The target is a bacterial DUF2771 family protein.

Target sequence: MVIAAAAALTLTACEKPAPGVSVFAGTTTKFQEAICWAFDSPALEPGDCAQSLIAEASTGDNVPRIPVVPGETIGISVDPVVADSGWSPVIGQQRLVSTPLETTYYRFTYPDLQEIPPDGVLLQVVAGRGDAAKGIWVFRLERS

Starting minibinder sequence: MSNLSDEEFLLLHFAYMILFRGGYGDKEYYARIALKELREENPELAKRFKENPKEVMEIIREAGEEAFSDYLEEEGITFDEFLEKVAEIVDKV

Predicted complex (target, then binder):
């Protein structure tokens, strides 16, 4: 009976990937799947996205790095499901928009008046319209 | 300046949507969504894409070859191969 072998092959199909975000600047494009994503609900439950998971994703080789020249345009592209949920780009702790975006794209110029620290600054994308996030992505902007 | 025009940015964004890597291989689904969004955001650019795809692909090359260089290196493909994949998917949708 080979039914078990066929079933095993179908069961080894890849897990549904979390939605993605890309960031573009200069000659660099980096892509990331969500660190955390609430597939079946409007928001992550408490504990679904441990702070340690976000911290680990934000350090070392785990974080996509984007060299940025002052005055350069930075572009963000998000998958359609992220646009549907609403989303906000965040640099440091400051949201770049006052209301969540509903497009699949956004672009901005990194402020000339602020220096990027030697270790860089985090650019986060936070999905969701409510108090709790539905999804989180992290990139590191570096001084070029 | 390394600033992208609205047209160039939308085309690079469009190319990303078509070649989305996190999907379950359903690139046609993402291409249909991206084309629908392009038609909503810039109907004239969407019309040019359908009527004269070579012109649009050259705009993507001029704007994107450097912008996607790290991505292409990681994927092990040339920019021409990238554009061929975009064209193949657009032709299906």
């Amino acid at each position: 009976m080979v039914i078990a072998a066929a079933a095993a092959l179908t069961l080894t199909a890849c897990e549904k990937p979390a939605p993605g975000v890309s960031v573009f600047a200069g000659t660099t494009t980096k892509f990331q799947e969500a660190i955390c994503w609430a597939f079946d609900s409007p928001a992550l439950e408490p504990g679904d996205c441990a702070q340690s998971l976000i911290a680990e994703a934000s350090t070392g080789d785990n974080v996509p790095r984007i060299p940025v020249v002052p005055g350069e345009t930075i572009g963000i592209s998000v998958d359609p499901v992220v646009a549907d949920s609403g989303w906000s780009p965040v640099i440091g702790q400051q949201r770049l928009v006052s209301t969540p975006l509903e497009t699949t794209y956004y672009r901005f110029t990194y402020p000339d008046l602020q220096e990027i620290p030697p270790d860089g600054v985090l650019l986060q994308v936070v999905a969701g319209r409510g108090d709790a996030a539905k999804g989180i992505w992290v990139f590191r902007l570096e001084r070029s | 300046m390394s600033n992208l025009s609205d047209e160039e940015f939308l085309l690079l964004h469009f190319a990303y949507m078509i070649l989305f890597r996190g999907g379950y291989g359903d690139k046609e689904y993402y291409a249909r969504i991206a084309l629908k969004e392009l038609r909503e955001e810039n109907p004239e650019l969407a019309k040019r894409f359908k009527e004269n795809p070579k012109e649009v692909m050259e705009i993507i090359r001029e704007a994107g070859e450097e912008a996607f260089s790290d991505y292409l290196e990681e994927e092990g493909i040339t920019f021409d191969e990238f554009l061929e994949k975009v064209a193949e998917i657009v032709d299906k949708v």

All structures and outcomes described here are predictions from a model, and none has been checked by experiment.

## Mutant 1: F20I and R21K

Both replacements fall in helix 1 of the binder, where Phe20 rests against target Gly20, Phe31 and Asp79, and Arg21 grazes target Phe31. Relative to the starting design, which serves as the parent, the mutant is disfavored by the calculation. It cannot be placed reliably on the target, so its new contacts are unknown. Branched isoleucine may cover this patch less well than a flat ring, although the lysine could also contribute.

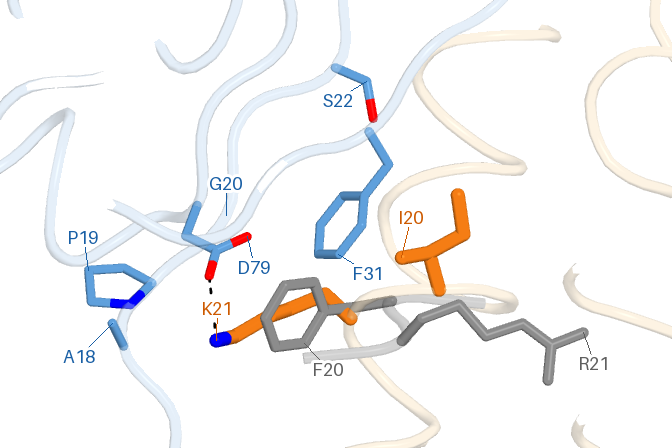
F20I and R21K near target Gly20, Phe31 and Asp79, with old side chains in gray, new ones in orange and target residues in blue. The close-ups each come from a single predicted structure, whose polar contacts are dashed; the text counts only contacts that most of the models share.

## Mutant 2: H13E and F20Y

His13, in binder helix 1, hydrogen-bonds to target Ser77 and Thr104 and lies against Tyr105. It becomes glutamate, while binder Phe20 gains a hydroxyl. The calculation disfavors the pair and yields no dependable binding geometry. Burying a carboxylate among uncharged side chains may be costly, but that effect cannot be separated from the tyrosine's.

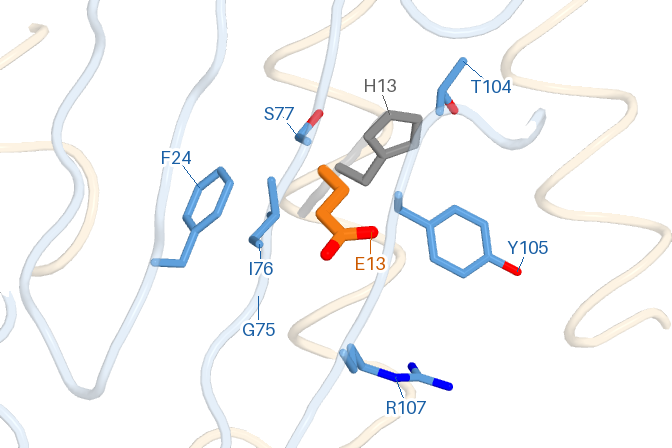
H13E beside target Ser77, Thr104 and Tyr105.

## Mutant 3: H13R and E66D

Here the same histidine becomes arginine, and binder Glu66, which contacts target Thr27 from helix 4, is shortened to aspartate. This mutant is also disfavored, and the starting design remains the parent. With the modelled complex uncertain, one can only suggest that arginine is too long for the histidine's site.

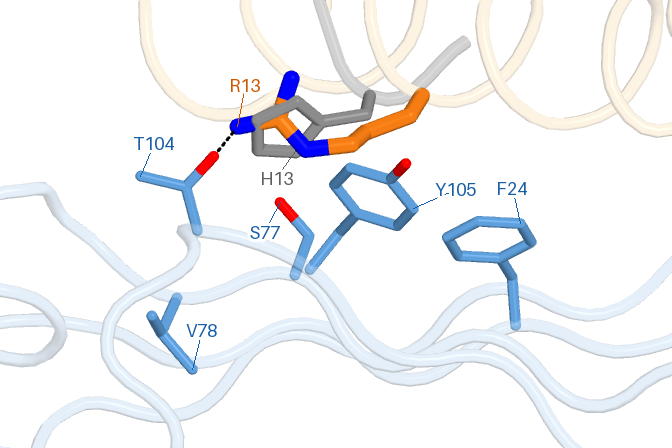
H13R with target Phe24, Ser77, Thr104 and Tyr105.

## Mutant 4: A67H

Ala67, in binder helix 4, forms a hydrogen bond to target Thr29 through its backbone. Its replacement by histidine is favored by the calculation, and the mutant becomes the parent. His67 hydrogen-bonds to target Thr29 and the backbone of Gly26, and lies against Thr27 and Thr28. Elsewhere, binder Arg21 gains a salt bridge with target Asp79. A polar ring probably suits this threonine-rich stretch because it offers both surface and hydrogen bonding beyond the reach of a methyl group.

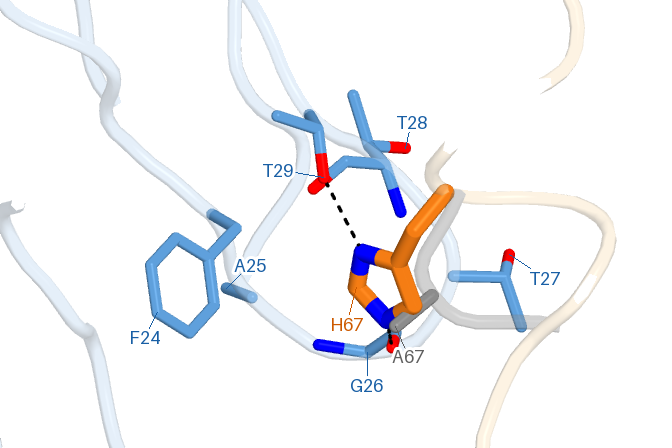
A67H alongside target Gly26, Thr27, Thr28 and Thr29.

## Mutant 5: A34I and D70E

Neither Ala34 in binder helix 2 nor Asp70 in helix 4 has a persistent contact with the target. The calculation strongly favors the double replacement, and both changes are carried forward. Ile34 only brushes target Thr104, and Glu70 has no stable partner, so direct contacts do little to explain the gain. Binder Tyr16 acquires a hydrogen bond to target Ser22, and binder Met17 moves from target Pro80 and Thr104 to Ser77. The larger isoleucine might adjust the packing of the helices behind the interface.

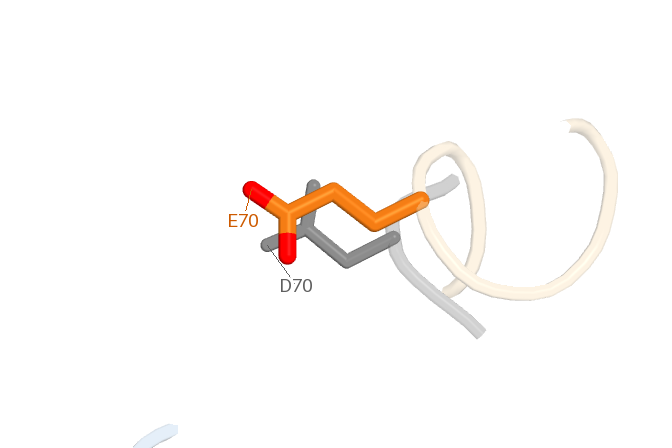
D70E, with the old binder superimposed on the new pose and no target residue near enough to draw.

## Mutant 6: N3E and F9I

Asn3, in the binder's N-terminal loop, hydrogen-bonds to the backbone of target Thr73, while Phe9 of helix 1 sits against target Gly75, Tyr105 and Arg107. Replacing them is strongly disfavored. Glu3 loses hold of the target, Ile9 touches target Thr73 and Tyr105, and binder Glu41 loses its hydrogen bond to that tyrosine. Either replacement could be responsible: glutamate lacks asparagine's hydrogen-bond donor, and isoleucine may fail to fill the space above the glycine.

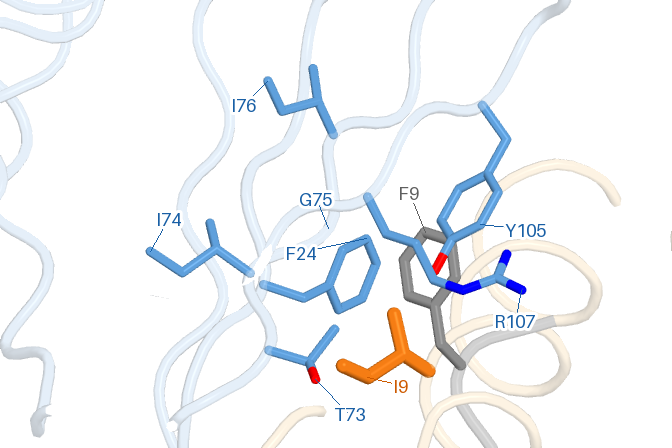
F9I among target Thr73, Gly75, Tyr105 and Arg107.

## Mutant 7: Y29K and H67Q

Tyr29 of binder helix 2 makes glancing contact with target Pro80 and Asp84, and binder His67 spans target Gly26 to Thr29. The parent is favored over this mutant. Gln67 hydrogen-bonds to target Gly26, Thr28 and Thr29 but lacks the ring's packing against Thr27 and Thr28, while binder Lys29 finds no lasting partner. Hydrogen bonds alone may not substitute for the ring, though losing the tyrosine could matter too.

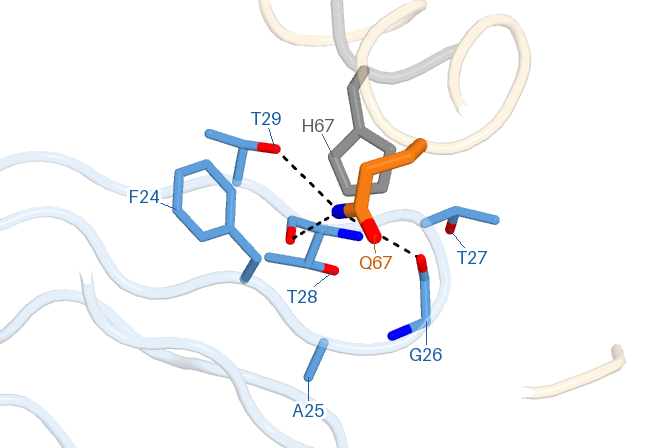
H67Q next to the target segment from Phe24 to Thr29.

## Mutant 8: M17R

Met17 of binder helix 1 leans on target Ser77. Arginine at this position is strongly disfavored by the calculation. It hydrogen-bonds to target Ser77 and Thr104 and contacts Phe24 and Tyr105, but the binder shifts, losing the bonds from its His13 to target Ser77 and from its Asn3 to target Thr73. Arginine appears to compete for the histidine's partners, so that its own contacts come at the expense of the wider interface.

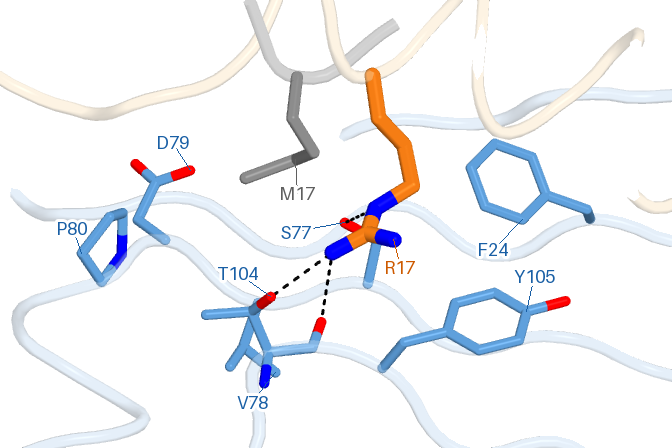
M17R with target Phe24, Ser77, Thr104 and Tyr105.

## Mutant 9: E37S

Glu37, in binder helix 2, lies along target Thr103, Thr104 and Tyr105, and hydrogen-bonds to both the backbone and side chain of Thr104. The calculation strongly disfavors serine here. Ser37 preserves those hydrogen bonds but no longer reaches the flanking residues, and binder Asn3 loses its bond to target Thr73. The length of glutamate, and the packing it provides, therefore seem important.

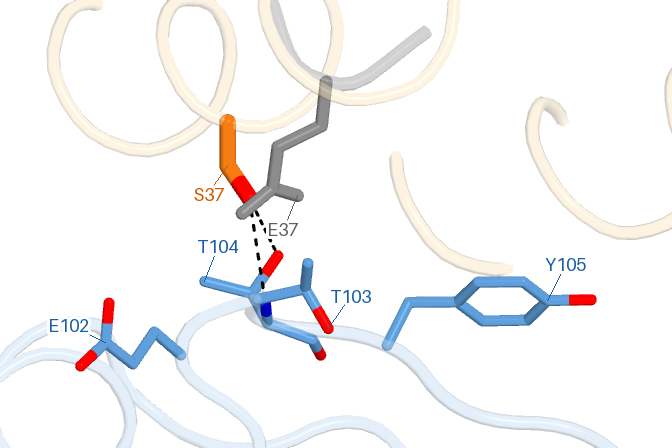
E37S facing target Thr103, Thr104 and Tyr105.

## Mutant 10: I34G and E66G

Glycine replaces binder Ile34, which skims target Thr104, and binder Glu66, which rests on target Thr27. The result is strongly disfavored. Neither glycine keeps a contact, and the links from binder Tyr16 to target Ser22 and binder Met17 to target Ser77, both gained in mutant 5, disappear. This fits a supporting role for Ile34, although glycine could also destabilize either helix.

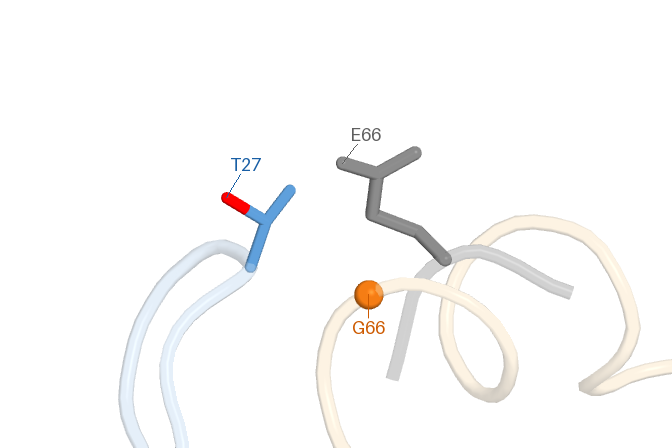
E66G beside target Thr27.

## Mutant 11: N3E and R21D

Binder Asn3 bonds to the backbone of target Thr73, and binder Arg21 contacts target Phe31 while pairing with Asp79. Making both positions acidic is strongly disfavored by the calculation. Glu3 again lacks a partner, and Asp21, although hydrogen-bonded to target Ser22 and Ser77, sits near the like charge of Asp79. The binder shifts, and its Phe9 leaves target Gly75, Tyr105 and Arg107. Repulsion is a plausible cause, but N3E, shared with mutant 6, may contribute.

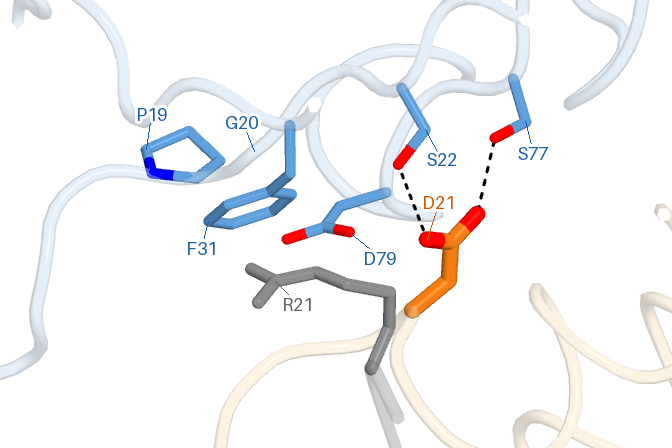
R21D near target Ser22, Phe31, Ser77 and Asp79.

## Mutant 12: Y16L and I34T

Tyr16 of binder helix 1 covers target Ser22, Phe24 and Thr29 and hydrogen-bonds to the serine, while binder Ile34 lies at the edge of target Thr104. The calculation strongly disfavors this mutant, for which no trustworthy complex emerges. The loss of an aromatic face, of hydrophobic support in helix 2, or of both could account for the result.

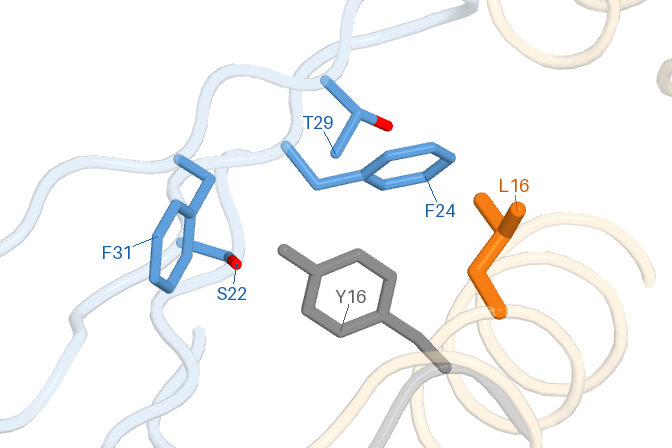
Y16L over target Ser22, Phe24, Thr29 and Phe31.

## Mutant 13: Y16F and F82A

Binder Tyr16, hydrogen-bonded to target Ser22, now loses only its hydroxyl, and Phe82 of helix 5, which has no regular target contact, becomes alanine. This combination is favored and becomes the parent. Phe16 retains the tyrosine's packing and adds target Phe31. In binder helix 4, Glu70 gains a salt bridge with target Lys30, while His67 and Tyr71 gain hydrogen bonds to the target backbone at Thr28 and Thr29, respectively. The ring thus seems more important than the hydroxyl, though the gain cannot be assigned to either replacement alone.

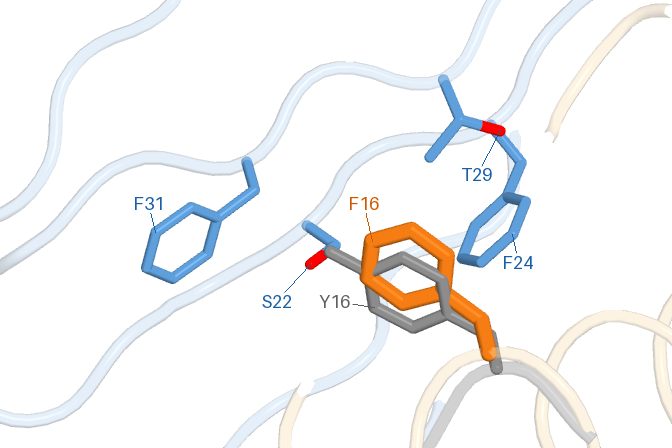
Y16F over target Ser22, Phe24, Thr29 and Phe31.

## Mutant 14: L4F and D6F

Leu4, in the binder's N-terminal loop, bonds through its backbone to target Thr73, and Asp6 of helix 1 forms a salt bridge with target Arg107. The calculation is essentially indifferent to phenylalanine at both sites, so the parent is retained. Phe4 contacts target Phe24, Ala25 and Thr73, and Phe6 lies against target Tyr105 and Arg107. The added packing may roughly offset the salt bridges to that arginine lost from binder Asp6 and Glu41.

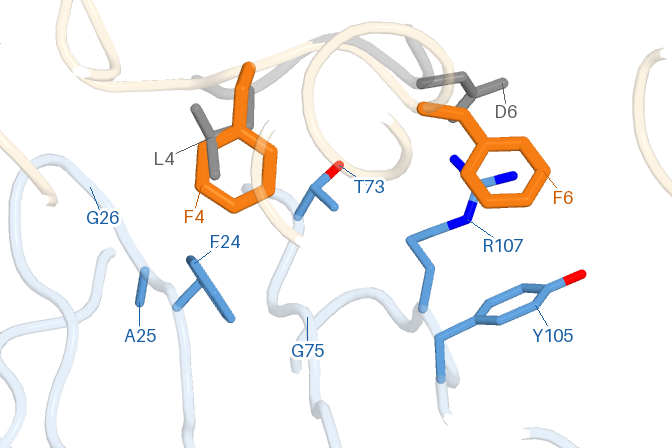
L4F and D6F with target Phe24, Ala25, Thr73, Tyr105 and Arg107.

## Mutant 15: S2T and H13L

Binder Ser2 lightly touches target Gly26, Thr27 and Glu72 from the N-terminal loop, whereas binder His13 engages target Ser77, Thr104 and Tyr105. Their joint replacement is disfavored. Thr2 settles on target Gly26, and Leu13 exchanges all the histidine's partners for target Phe24. Leucine's inability to hydrogen-bond to the serine and threonine hydroxyls is a likely cost, though it is not isolated here.

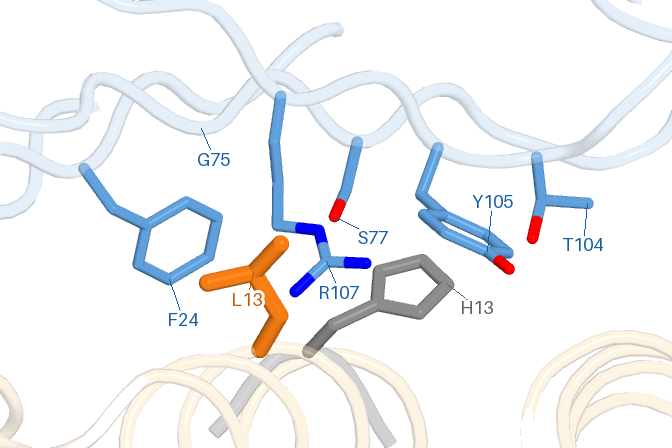
H13L among target Phe24, Ser77, Thr104 and Tyr105.

## Mutant 16: F16I and E66F

Binder Phe16 spans target Ser22, Phe24, Thr29 and Phe31, and binder Glu66 contacts target Thr27. The calculation favors the parent over this pair of replacements. Phe66 keeps the threonine contact, but Ile16 reaches only target Phe24, and binder Asp6 loses contacts with target Arg107. As in mutant 12, an aliphatic side chain seems a poor substitute for the ring, with the caveat that another position also changes.

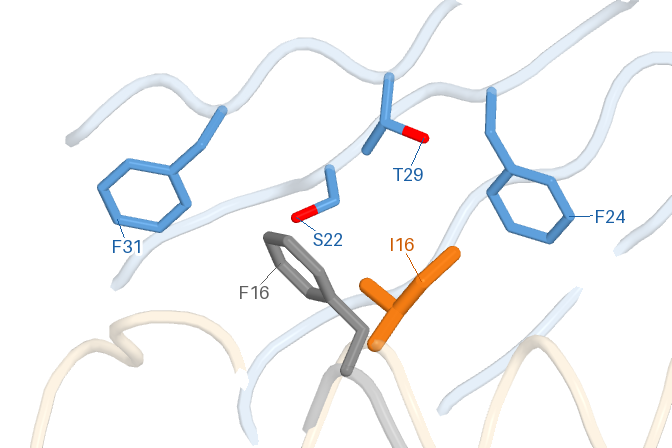
F16I with target Ser22, Phe24, Thr29 and Phe31.

## Mutant 17: F9I and H13N

Binder Phe9 nestles among target Phe24, Gly75, Tyr105 and Arg107, one helical turn from binder His13 and its bonds to target Ser77 and Thr104. Changing both is strongly disfavored by the calculation. Ile9 touches only target Thr73, while Asn13 contacts target Phe24 and Tyr105 and keeps the bond to Ser77 but not to Thr104. The smaller side chains probably leave this part of the target's strands poorly covered.

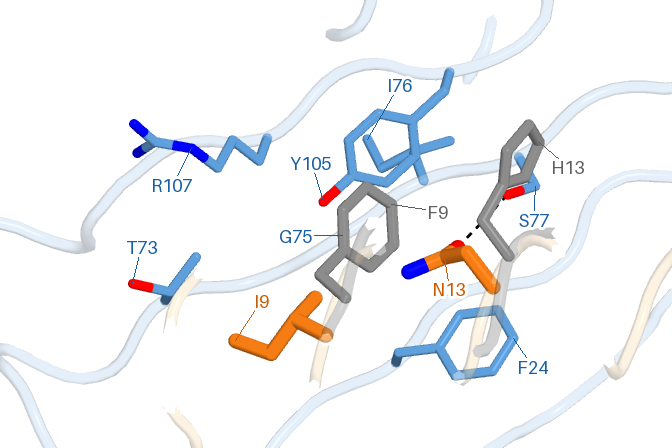
H13N and F9I near target Phe24, Thr73, Ser77, Tyr105 and Arg107.

## The resulting design

The best design overall is mutant 13, which carries Y16F, A34I, A67H, D70E and F82A. It is strongly favored over the starting design, and its interface is predicted with confidence.

Final sequence: MSNLSDEEFLLLHFAFMILFRGGYGDKEYYARIILKELREENPELAKRFKENPKEVMEIIREAGEEHFSEYLEEEGITFDEALEKVAEIVDKV

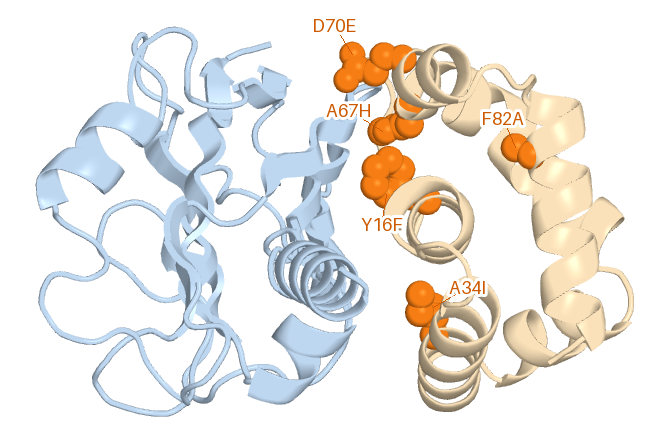
The final complex, with the target in pale blue, the binder in pale orange and side chains that differ from the start as orange spheres.

The predictions favor a binder whose first helix lays aromatic rings on the target's strands: position 9 against target Gly75, Tyr105 and Arg107, and position 16 across target Ser22, Phe24, Thr29 and Phe31. Between them, they favor histidine at 13, bonded to target Ser77 and Thr104, and in helix 2 a bulky hydrophobic residue at 34 may lend support. These preferences are inferred from paired replacements. Single replacements give firmer support to glutamate over serine at 37, methionine over arginine at 17, and histidine over alanine at 67, where a polar ring fits target Gly26 to Thr29.

Around this core, the favored design pairs opposite charges: binder Arg21 with target Asp79, binder Glu70 with target Lys30, and binder Asp6 and Glu41 with target Arg107, although aromatic packing appears able to stand in at that last site. The predictions argue against aliphatic residues at 9 and 16, acidic residues at 3 and 21, glycines in the contacting helices, and side chains that gain hydrogen bonds by displacing a well-placed neighbor.